A helical minibinder against the Paenibacillus RimI-like acetylase

The binder covered a patch of the ribosomal protein S18 acetylase RimI-like enzyme from Paenibacillus that comprised a proline-rich loop, an adjoining partly helical stretch of charged and aliphatic residues, and the end of a strand. All structures and effects on binding described here were computed, and none was measured.

Target sequence: MPETINIRPAESADLPFLWEMLFASMYTPEGEPPLSRDILARPEISKYLDDWGKEGDMAFIAVSSEGERLGSVTLRLFDPEHSGYGYVDENTPELGMAILPEHRGKGIGTLLMQRAFEELHAAGIPSVSLSVDPRNRAMKLYERFGFTEVGMSGTSITMKAQVHRSGISESRGTNT

Starting binder, 67 residues: SKKMKNMSPAEKKVYKGYLRVKAKILRNLWIEAYKIFEAAGKKDKKLESNYLDFHFELQETREEASQ

The two are predicted to dock like this:
């Protein structure tokens, strides 16, 4: 029987978990060195969570019926002078998502994406972007939510989705 | 990149070729720097910083090459 998964807004006590999820979200291709946790102290990465609570910041936590944190999604606006790897423009927040390895493949990514799109729609935000390595299995999830390639940043693809056209997935309950 | 703003299309193509060669070299340096860090027990902060510096230089070079 499927376990009940709740998606709730992140609270200040969740910030250490969001940092852990930021680290977990970084893709390491086979044959390349793993990243050390010290990478979280580098401005290129820390910008995604530094001074969390800026205007436009949104985050949601997937929790089990027993209160265990399973994964998260974050949304943050950047600008051209201090842009993220998935930057499109000043009005398009960049999405970050991670699910703990032992909880992947259970539809949690779909639930997190559904909640993020609902909140973006409610806030009147018309689009959202992200950066993803094309070898990452999450590509299929993003495509189901209407993300399409709009550019490249190094070996990663910048993808963008329209919130109004892709806010609700027709393929509910599918894997990540 | 700011360097490519003043280049012709032909000059940009040559410069991007250079960047791809540079990225291949940087990838090898990144891998070797990690091996040194790993062999030292993964606790030396200077070796850790050096390996991450190569990682970000590689990433920057790849980003420039993709413009």
């Amino acid at each position: 029987m499927p376990e009940t998964i709740n998606i709730r807004p992140a609270e200040s006590a969740d910030l250490p978990f969001l940092w852990e999820m930021l680290f977990a979200s970084m893709y390491t291709p086979e044959g390349e060195p793993p990243l050390s946790r010290d990478i979280l102290a580098r401005p290129e990465i820390s910008k995604y969570l530094d001074d969390w609570g800026k205007e436009g910041d949104m985050a949601f936590i997937a929790v089990s019926s027993e209160g265990e944190r399973l994964g998260s999604v974050t949304l943050r606006l950047f600008d051209p002078e201090h842009s993220g790897y998935g930057y499109v423009d000043e009005n398009t927040p960049e999405l970050g998502m991670a699910i703990l390895p032992e909880h992947r493949g259970k539809g949690i990514g779909t639930l997190l994406m559904q909640r993020a799109f609902e909140e973006l729609h409610a806030a009147g935000i018309p689009s959202v972007s992200l950066s993803v390595d094309p070898r990452n299995r999450a590509m299929k999830l993003y495509e189901r939510f209407g993300f399409t390639e709009v550019g490249m940043s190094g070996t990663s693809i910048t993808m963008k989705a329209q919130v109004h056209r892709s806010g609700i997935s027709e393929s509910r309950g599918t894997n990540t | 990149s700011k360097k490519m703003k003043n280049m012709s299309p032909a000059e940009k193509k040559v410069y991007k070729g250079y960047l791809r060669v540079k990225a291949k070299i940087l990838r090898n340096l990144w891998i070797e720097a990690y091996k040194i860090f790993e062999a030292a027990g993964k606790k030396d902060k200077k070796l850790e910083s050096n390996y991450l510096d190569f990682h970000f230089e590689l990433q920057e070079t790849r980003e420039e090459a993709s413009q």

The binder's second helix lay against the loop, while its third helix ran across the wider patch. Each design introduced mutations into the reference, meaning the best binder so far, which was initially the starting sequence.

The first design combined Tyr34 to Trp with Leu52 to Val, and predicted binding was weaker. In the second helix, tryptophan kept the packing against target Pro33 and Pro34. In the third, the shorter valine lost leucine's hold on target Asp38 and Ile39 and only grazed Ser36 and Arg42. Contacts with target Leu35 and Tyr85 also disappeared, suggesting a looser fit.

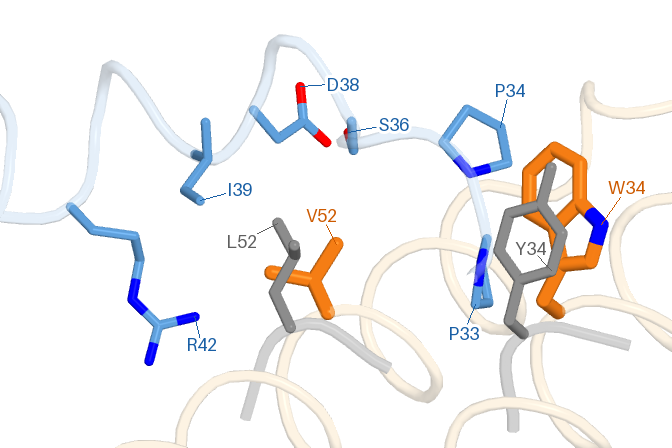
Leu52 to Val and Tyr34 to Trp, with old side chains gray, new ones orange, and target residues including Pro33, Pro34, Asp38 and Ile39 blue. Dashes in these pictures mark polar contacts in a single prediction; the text goes by what most predictions agree on, which may be fewer bonds.

With Glu48 to Gln and Arg62 to Val, the modelled interface deteriorated sharply. Toward opposite ends of the third helix, Glu48 had hydrogen-bonded to target Ser36 and Arg62 had rested on target Gly154 and Thr155. The variant could not be placed reliably, and either mutation might have been responsible.

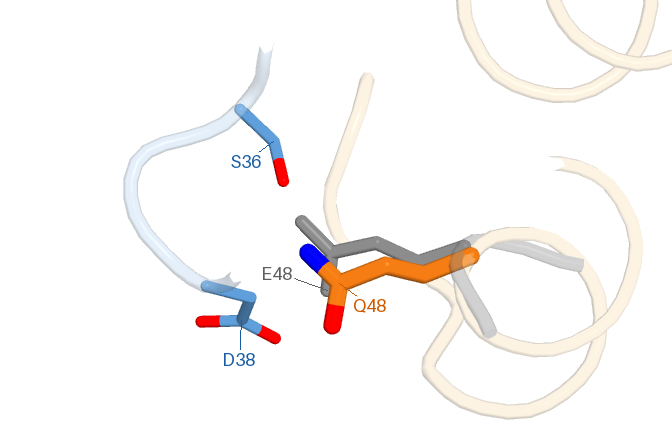
Glu48 to Gln, overlaid on the earlier pose beside target Ser36 and Asp38.

Ser49 to Ala together with Glu63 to Gly came out behind in the prediction. Alanine gave up serine's hydrogen bonds to target Arg42, while glycine lost the packing on target Tyr85 and the hydrogen bond to Ser153. Both third-helix positions retained only glancing contact.

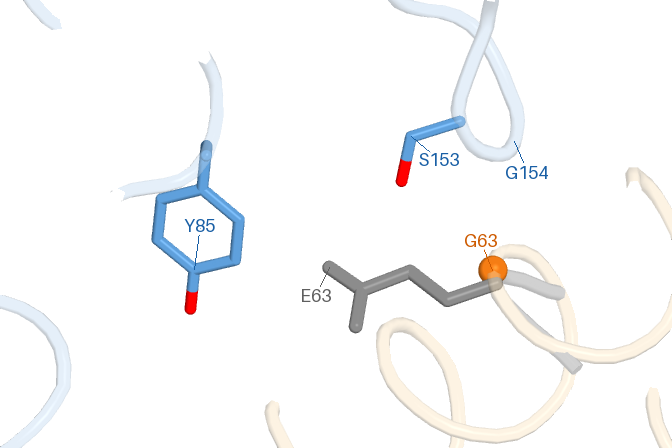
Glu63 to Gly near target Tyr85, Ser153 and Gly154.

A design carrying Phe56 to Tyr and Glu63 to Asn was inferior by the score. Phe56, midway along the third helix, had nestled among target Ile39, Arg42, Glu44 and Ile45, whereas tyrosine touched only Glu44. Its hydroxyl may have suited this partly nonpolar site poorly, although Asn63 also lost target Tyr85 while keeping the bond to Ser153.

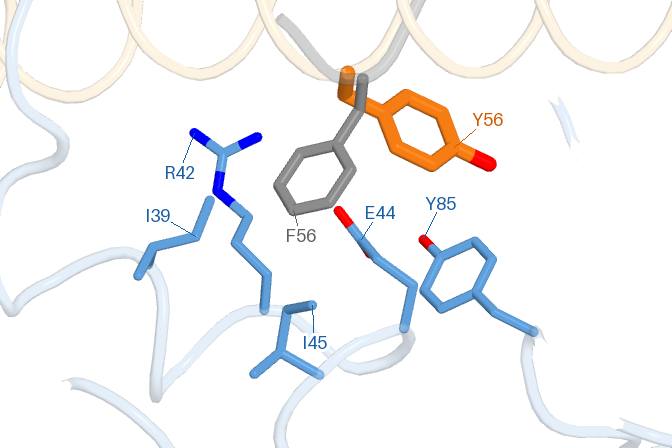
Phe56 to Tyr with target Ile39, Arg42, Glu44, Ile45 and Tyr85.

Pairing Tyr34 to Val with Glu48 to Tyr made predicted binding much weaker. The mutations removed the ring that lay on the target prolines and put a bulky one where glutamate had bonded to target Ser36. No dependable arrangement emerged from which to read new contacts.

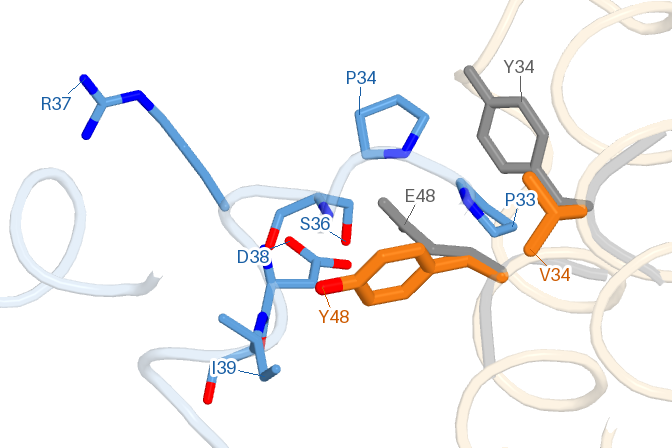
Glu48 to Tyr and Tyr34 to Val, superimposed on the earlier pose near target Pro33, Pro34, Ser36 and Asp38.

Glu48 to Lys, made alone, came out far behind in the prediction. Glu48 sat close to target Asp38, so reversing its charge might have relieved a repulsion, yet the binder no longer had a well-defined position. The acid apparently contributed more than its like-charged neighbour cost.

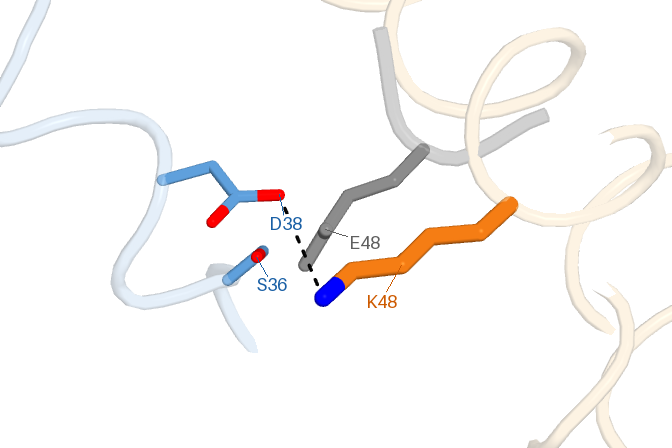
Glu48 to Lys beside target Ser36 and Asp38.

The design with Arg27 to Glu and Tyr34 to Thr was expected to be a much weaker binder. Arg27 had formed a salt bridge with target Glu32, and Tyr34 had covered the adjacent prolines. Removing both second-helix anchors plausibly explained why no convincing complex was obtained.

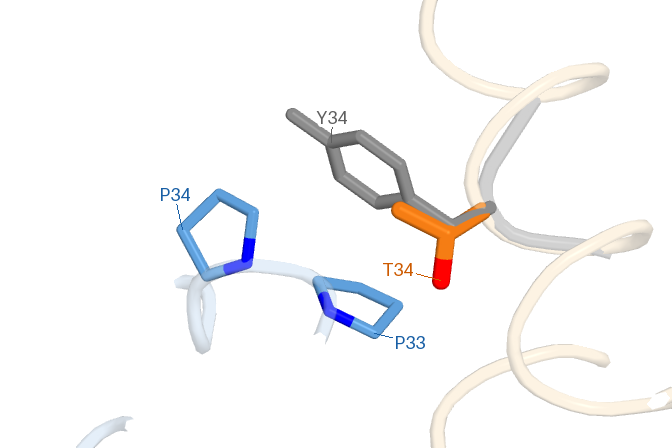
Tyr34 to Thr, laid onto the earlier pose at target Pro33 and Pro34.

After Tyr34 to Phe and Arg62 to Lys, the modelled interface deteriorated. Phenylalanine still met target Pro33 and Pro34, and lysine still met target Gly154 and Thr155, so local contacts explained little. Elsewhere, binder Leu52 gained contact with target Arg42, but binder Gln59 and Glu63 left target Tyr85.

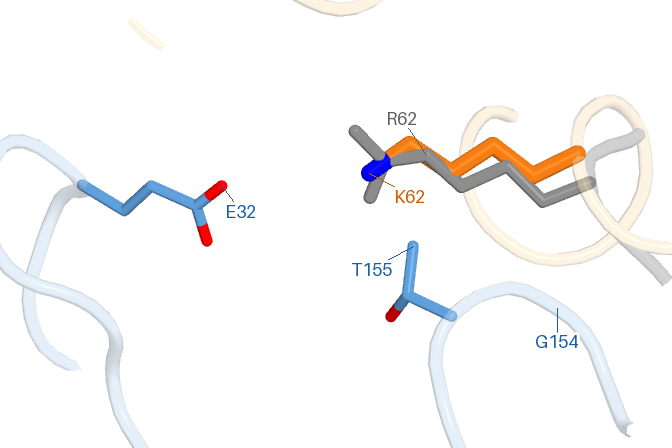
Arg62 to Lys near target Glu32, Gly154 and Thr155.

The single mutation Ser49 to Gln was far inferior by the score. Serine had made hydrogen bonds to target Arg42, including one involving backbone, whereas the variant's placement was uncertain. Such a close approach may have left no room for a longer side chain.

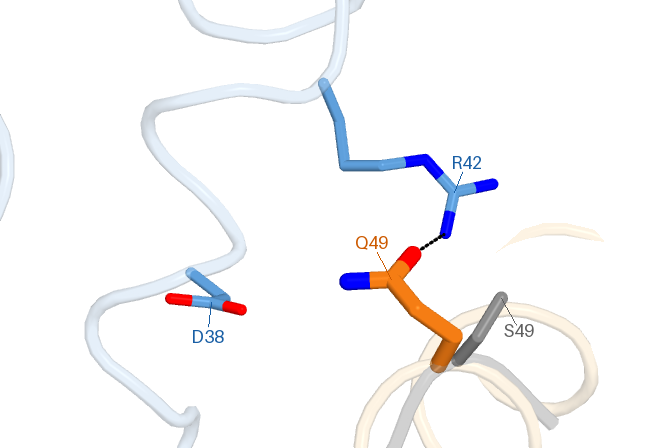
Ser49 to Gln beside target Asp38 and Arg42.

When Leu52 to Trp accompanied Gln59 to Phe, predicted binding was much weaker. Leucine had fitted against target Asp38 and Ile39, and glutamine against target Tyr85. Larger rings may have crowded this face of the third helix, but there was no trustworthy complex in which to check.

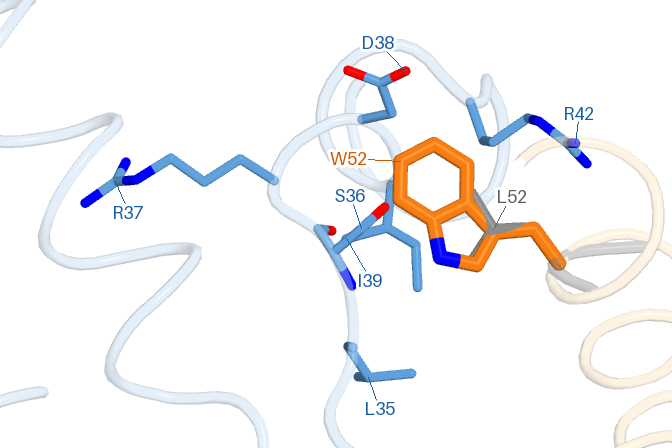
Leu52 to Trp, overlaid on the earlier pose among target Leu35, Asp38, Ile39 and Arg42.

With His55 to Tyr and Glu63 to Arg, the modelled interface improved, and this design became the reference. Tyrosine kept histidine's contact with target Leu35 and also reached Ile39. Arginine stayed against target Ser153 without the former hydrogen bond, and packing on target Tyr85 was lost. Better nonpolar coverage could have helped, as could the end of a close approach between binder Glu60 and target Glu44, but neither mutation could be credited alone.

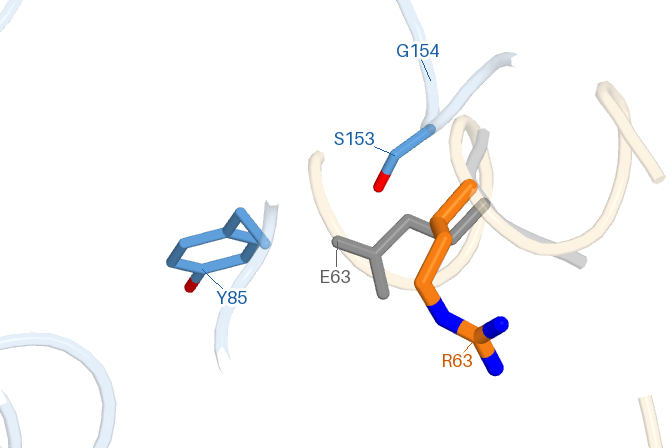
Glu63 to Arg near target Tyr85, Ser153 and Gly154.

Glu48 to Asp together with Phe54 to Leu came out ahead in the prediction, and both were carried forward. Aspartate preserved the negative charge and the hydrogen bond to target Ser36 on a shorter side chain, still beside target Asp38. Binder position 54 made no lasting contact before or after, so the contacts did not reveal the source of the gain.

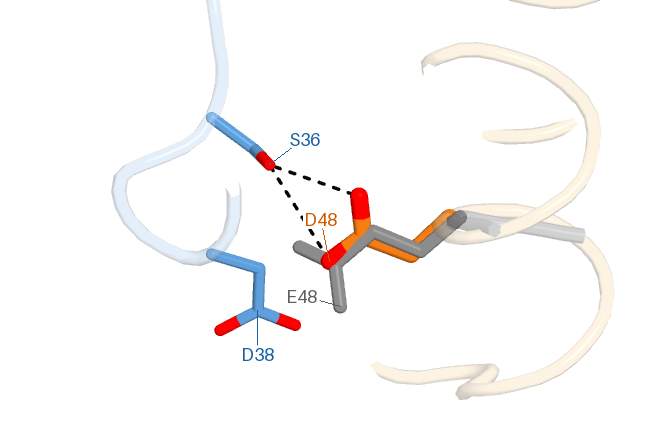
Glu48 to Asp beside target Ser36 and Asp38.

Changing binder Lys42 to Leu weakened predicted binding relative to this new reference. Neither residue at this loop position engaged the target consistently, yet binder Ser49 lost its hydrogen bonds to target Arg42. The loop may have influenced how the third helix was seated.

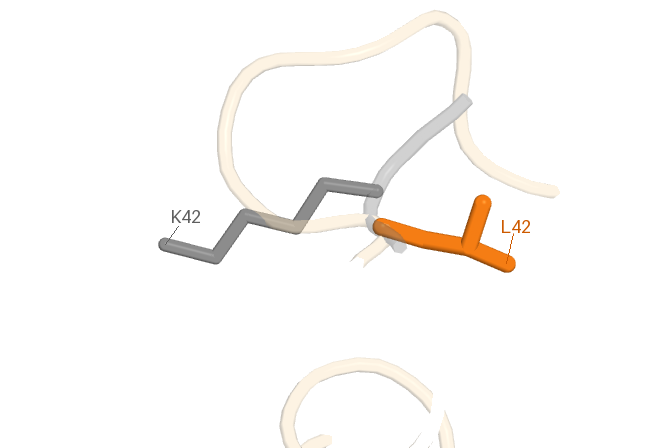
Lys42 to Leu, with no target residue near enough to be drawn.

A design combining Tyr34 to Val and Asp48 to His was far inferior by the score. Valine reached target Pro33 but no longer Pro34. Although histidine hydrogen-bonded to both target Ser36 and Asp38, binder Ser49 lost its bonds to target Arg42, and binder Tyr51 its bond to the backbone of target Pro34. A local gain apparently could not offset these wider losses.

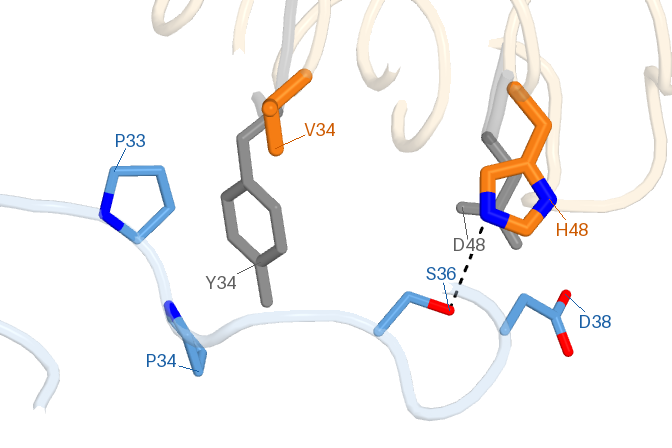
Asp48 to His and Tyr34 to Val with target Pro33, Pro34, Ser36 and Asp38.

Under Asp48 to Thr and Tyr55 to Met, the modelled interface deteriorated greatly. Threonine touched target Asp38 without bonding to Ser36, and methionine kept target Ile39 but lost Leu35. The bonds from binder Ser49 to target Arg42 again vanished, consistent with a disturbance extending beyond the mutated sites.

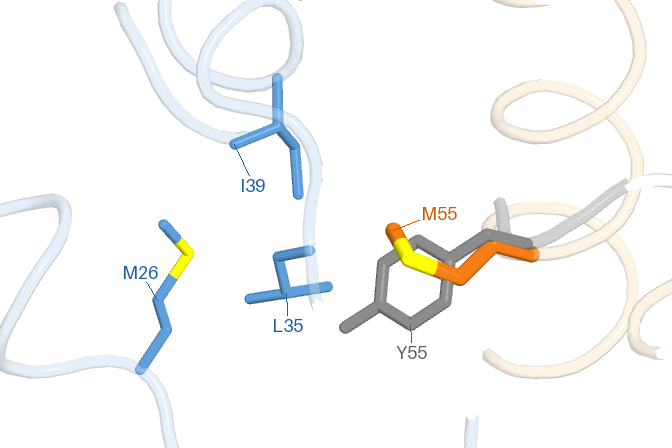
Tyr55 to Met near target Met26, Leu35 and Ile39.

Trp30 to Phe gave stronger predicted binding and was kept in the reference. In the second helix, tryptophan had lain on target Glu32 and Pro33, whereas phenylalanine touched only Pro33, which binder Ile31 no longer contacted. The smaller ring may have fitted the loop more easily, though the lost contacts did not themselves explain the gain.

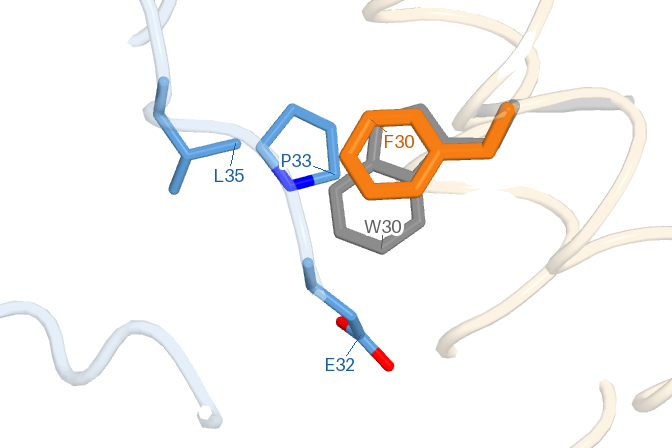
Trp30 to Phe beside target Glu32, Pro33 and Leu35.

Ser49 to Glu with Tyr55 to Gln came out far behind in the prediction. Glutamate might have paired with target Arg42, but no reliable binding arrangement was found. Lengthening residue 49 and removing the ring from target Leu35 and Ile39 were both plausible causes.

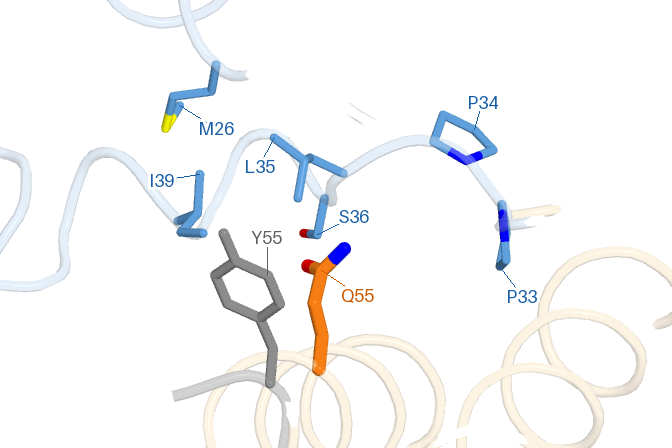
Tyr55 to Gln among target residues including Met26, Leu35 and Ile39.

The best design overall therefore carried Trp30 to Phe, Glu48 to Asp, Phe54 to Leu, His55 to Tyr and Glu63 to Arg. Its interface was modelled with confidence, and it was expected to be a much stronger binder than the starting design.

Its sequence was: SKKMKNMSPAEKKVYKGYLRVKAKILRNLFIEAYKIFEAAGKKDKKLDSNYLDLYFELQETRREASQ

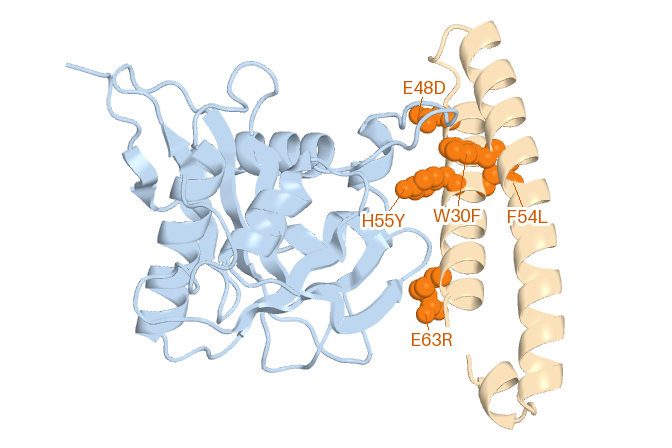
The whole final complex, with the target pale blue, the binder pale orange and side chains that differ from the start as orange spheres.

Taken together, the predictions favored aromatic rings against the target's proline-rich loop, with Phe at binder position 30 and Tyr at 34, supported by Arg27 and Arg62 pairing with target Glu32. Along the third helix, they favored an acid at 48 bonding to target Ser36, and a small serine at 49 that joined Asp53 in holding target Arg42. Binder Tyr51, which like Asp53 was never varied, bonded to the target backbone. Binder Leu52, Tyr55 and Phe56 supplied nonpolar packing around target Ile39, while Arg62, Arg63 and Ser66 covered target Met152 to Thr155.

The predictions most directly disfavored Lys at binder position 48, Gln at 49 and Leu at loop position 42. Paired mutations argued more tentatively against other nonacidic residues at 48, replacing Tyr34 or Arg62, resizing Leu52, removing the ring at 55 or adding a hydroxyl to Phe56.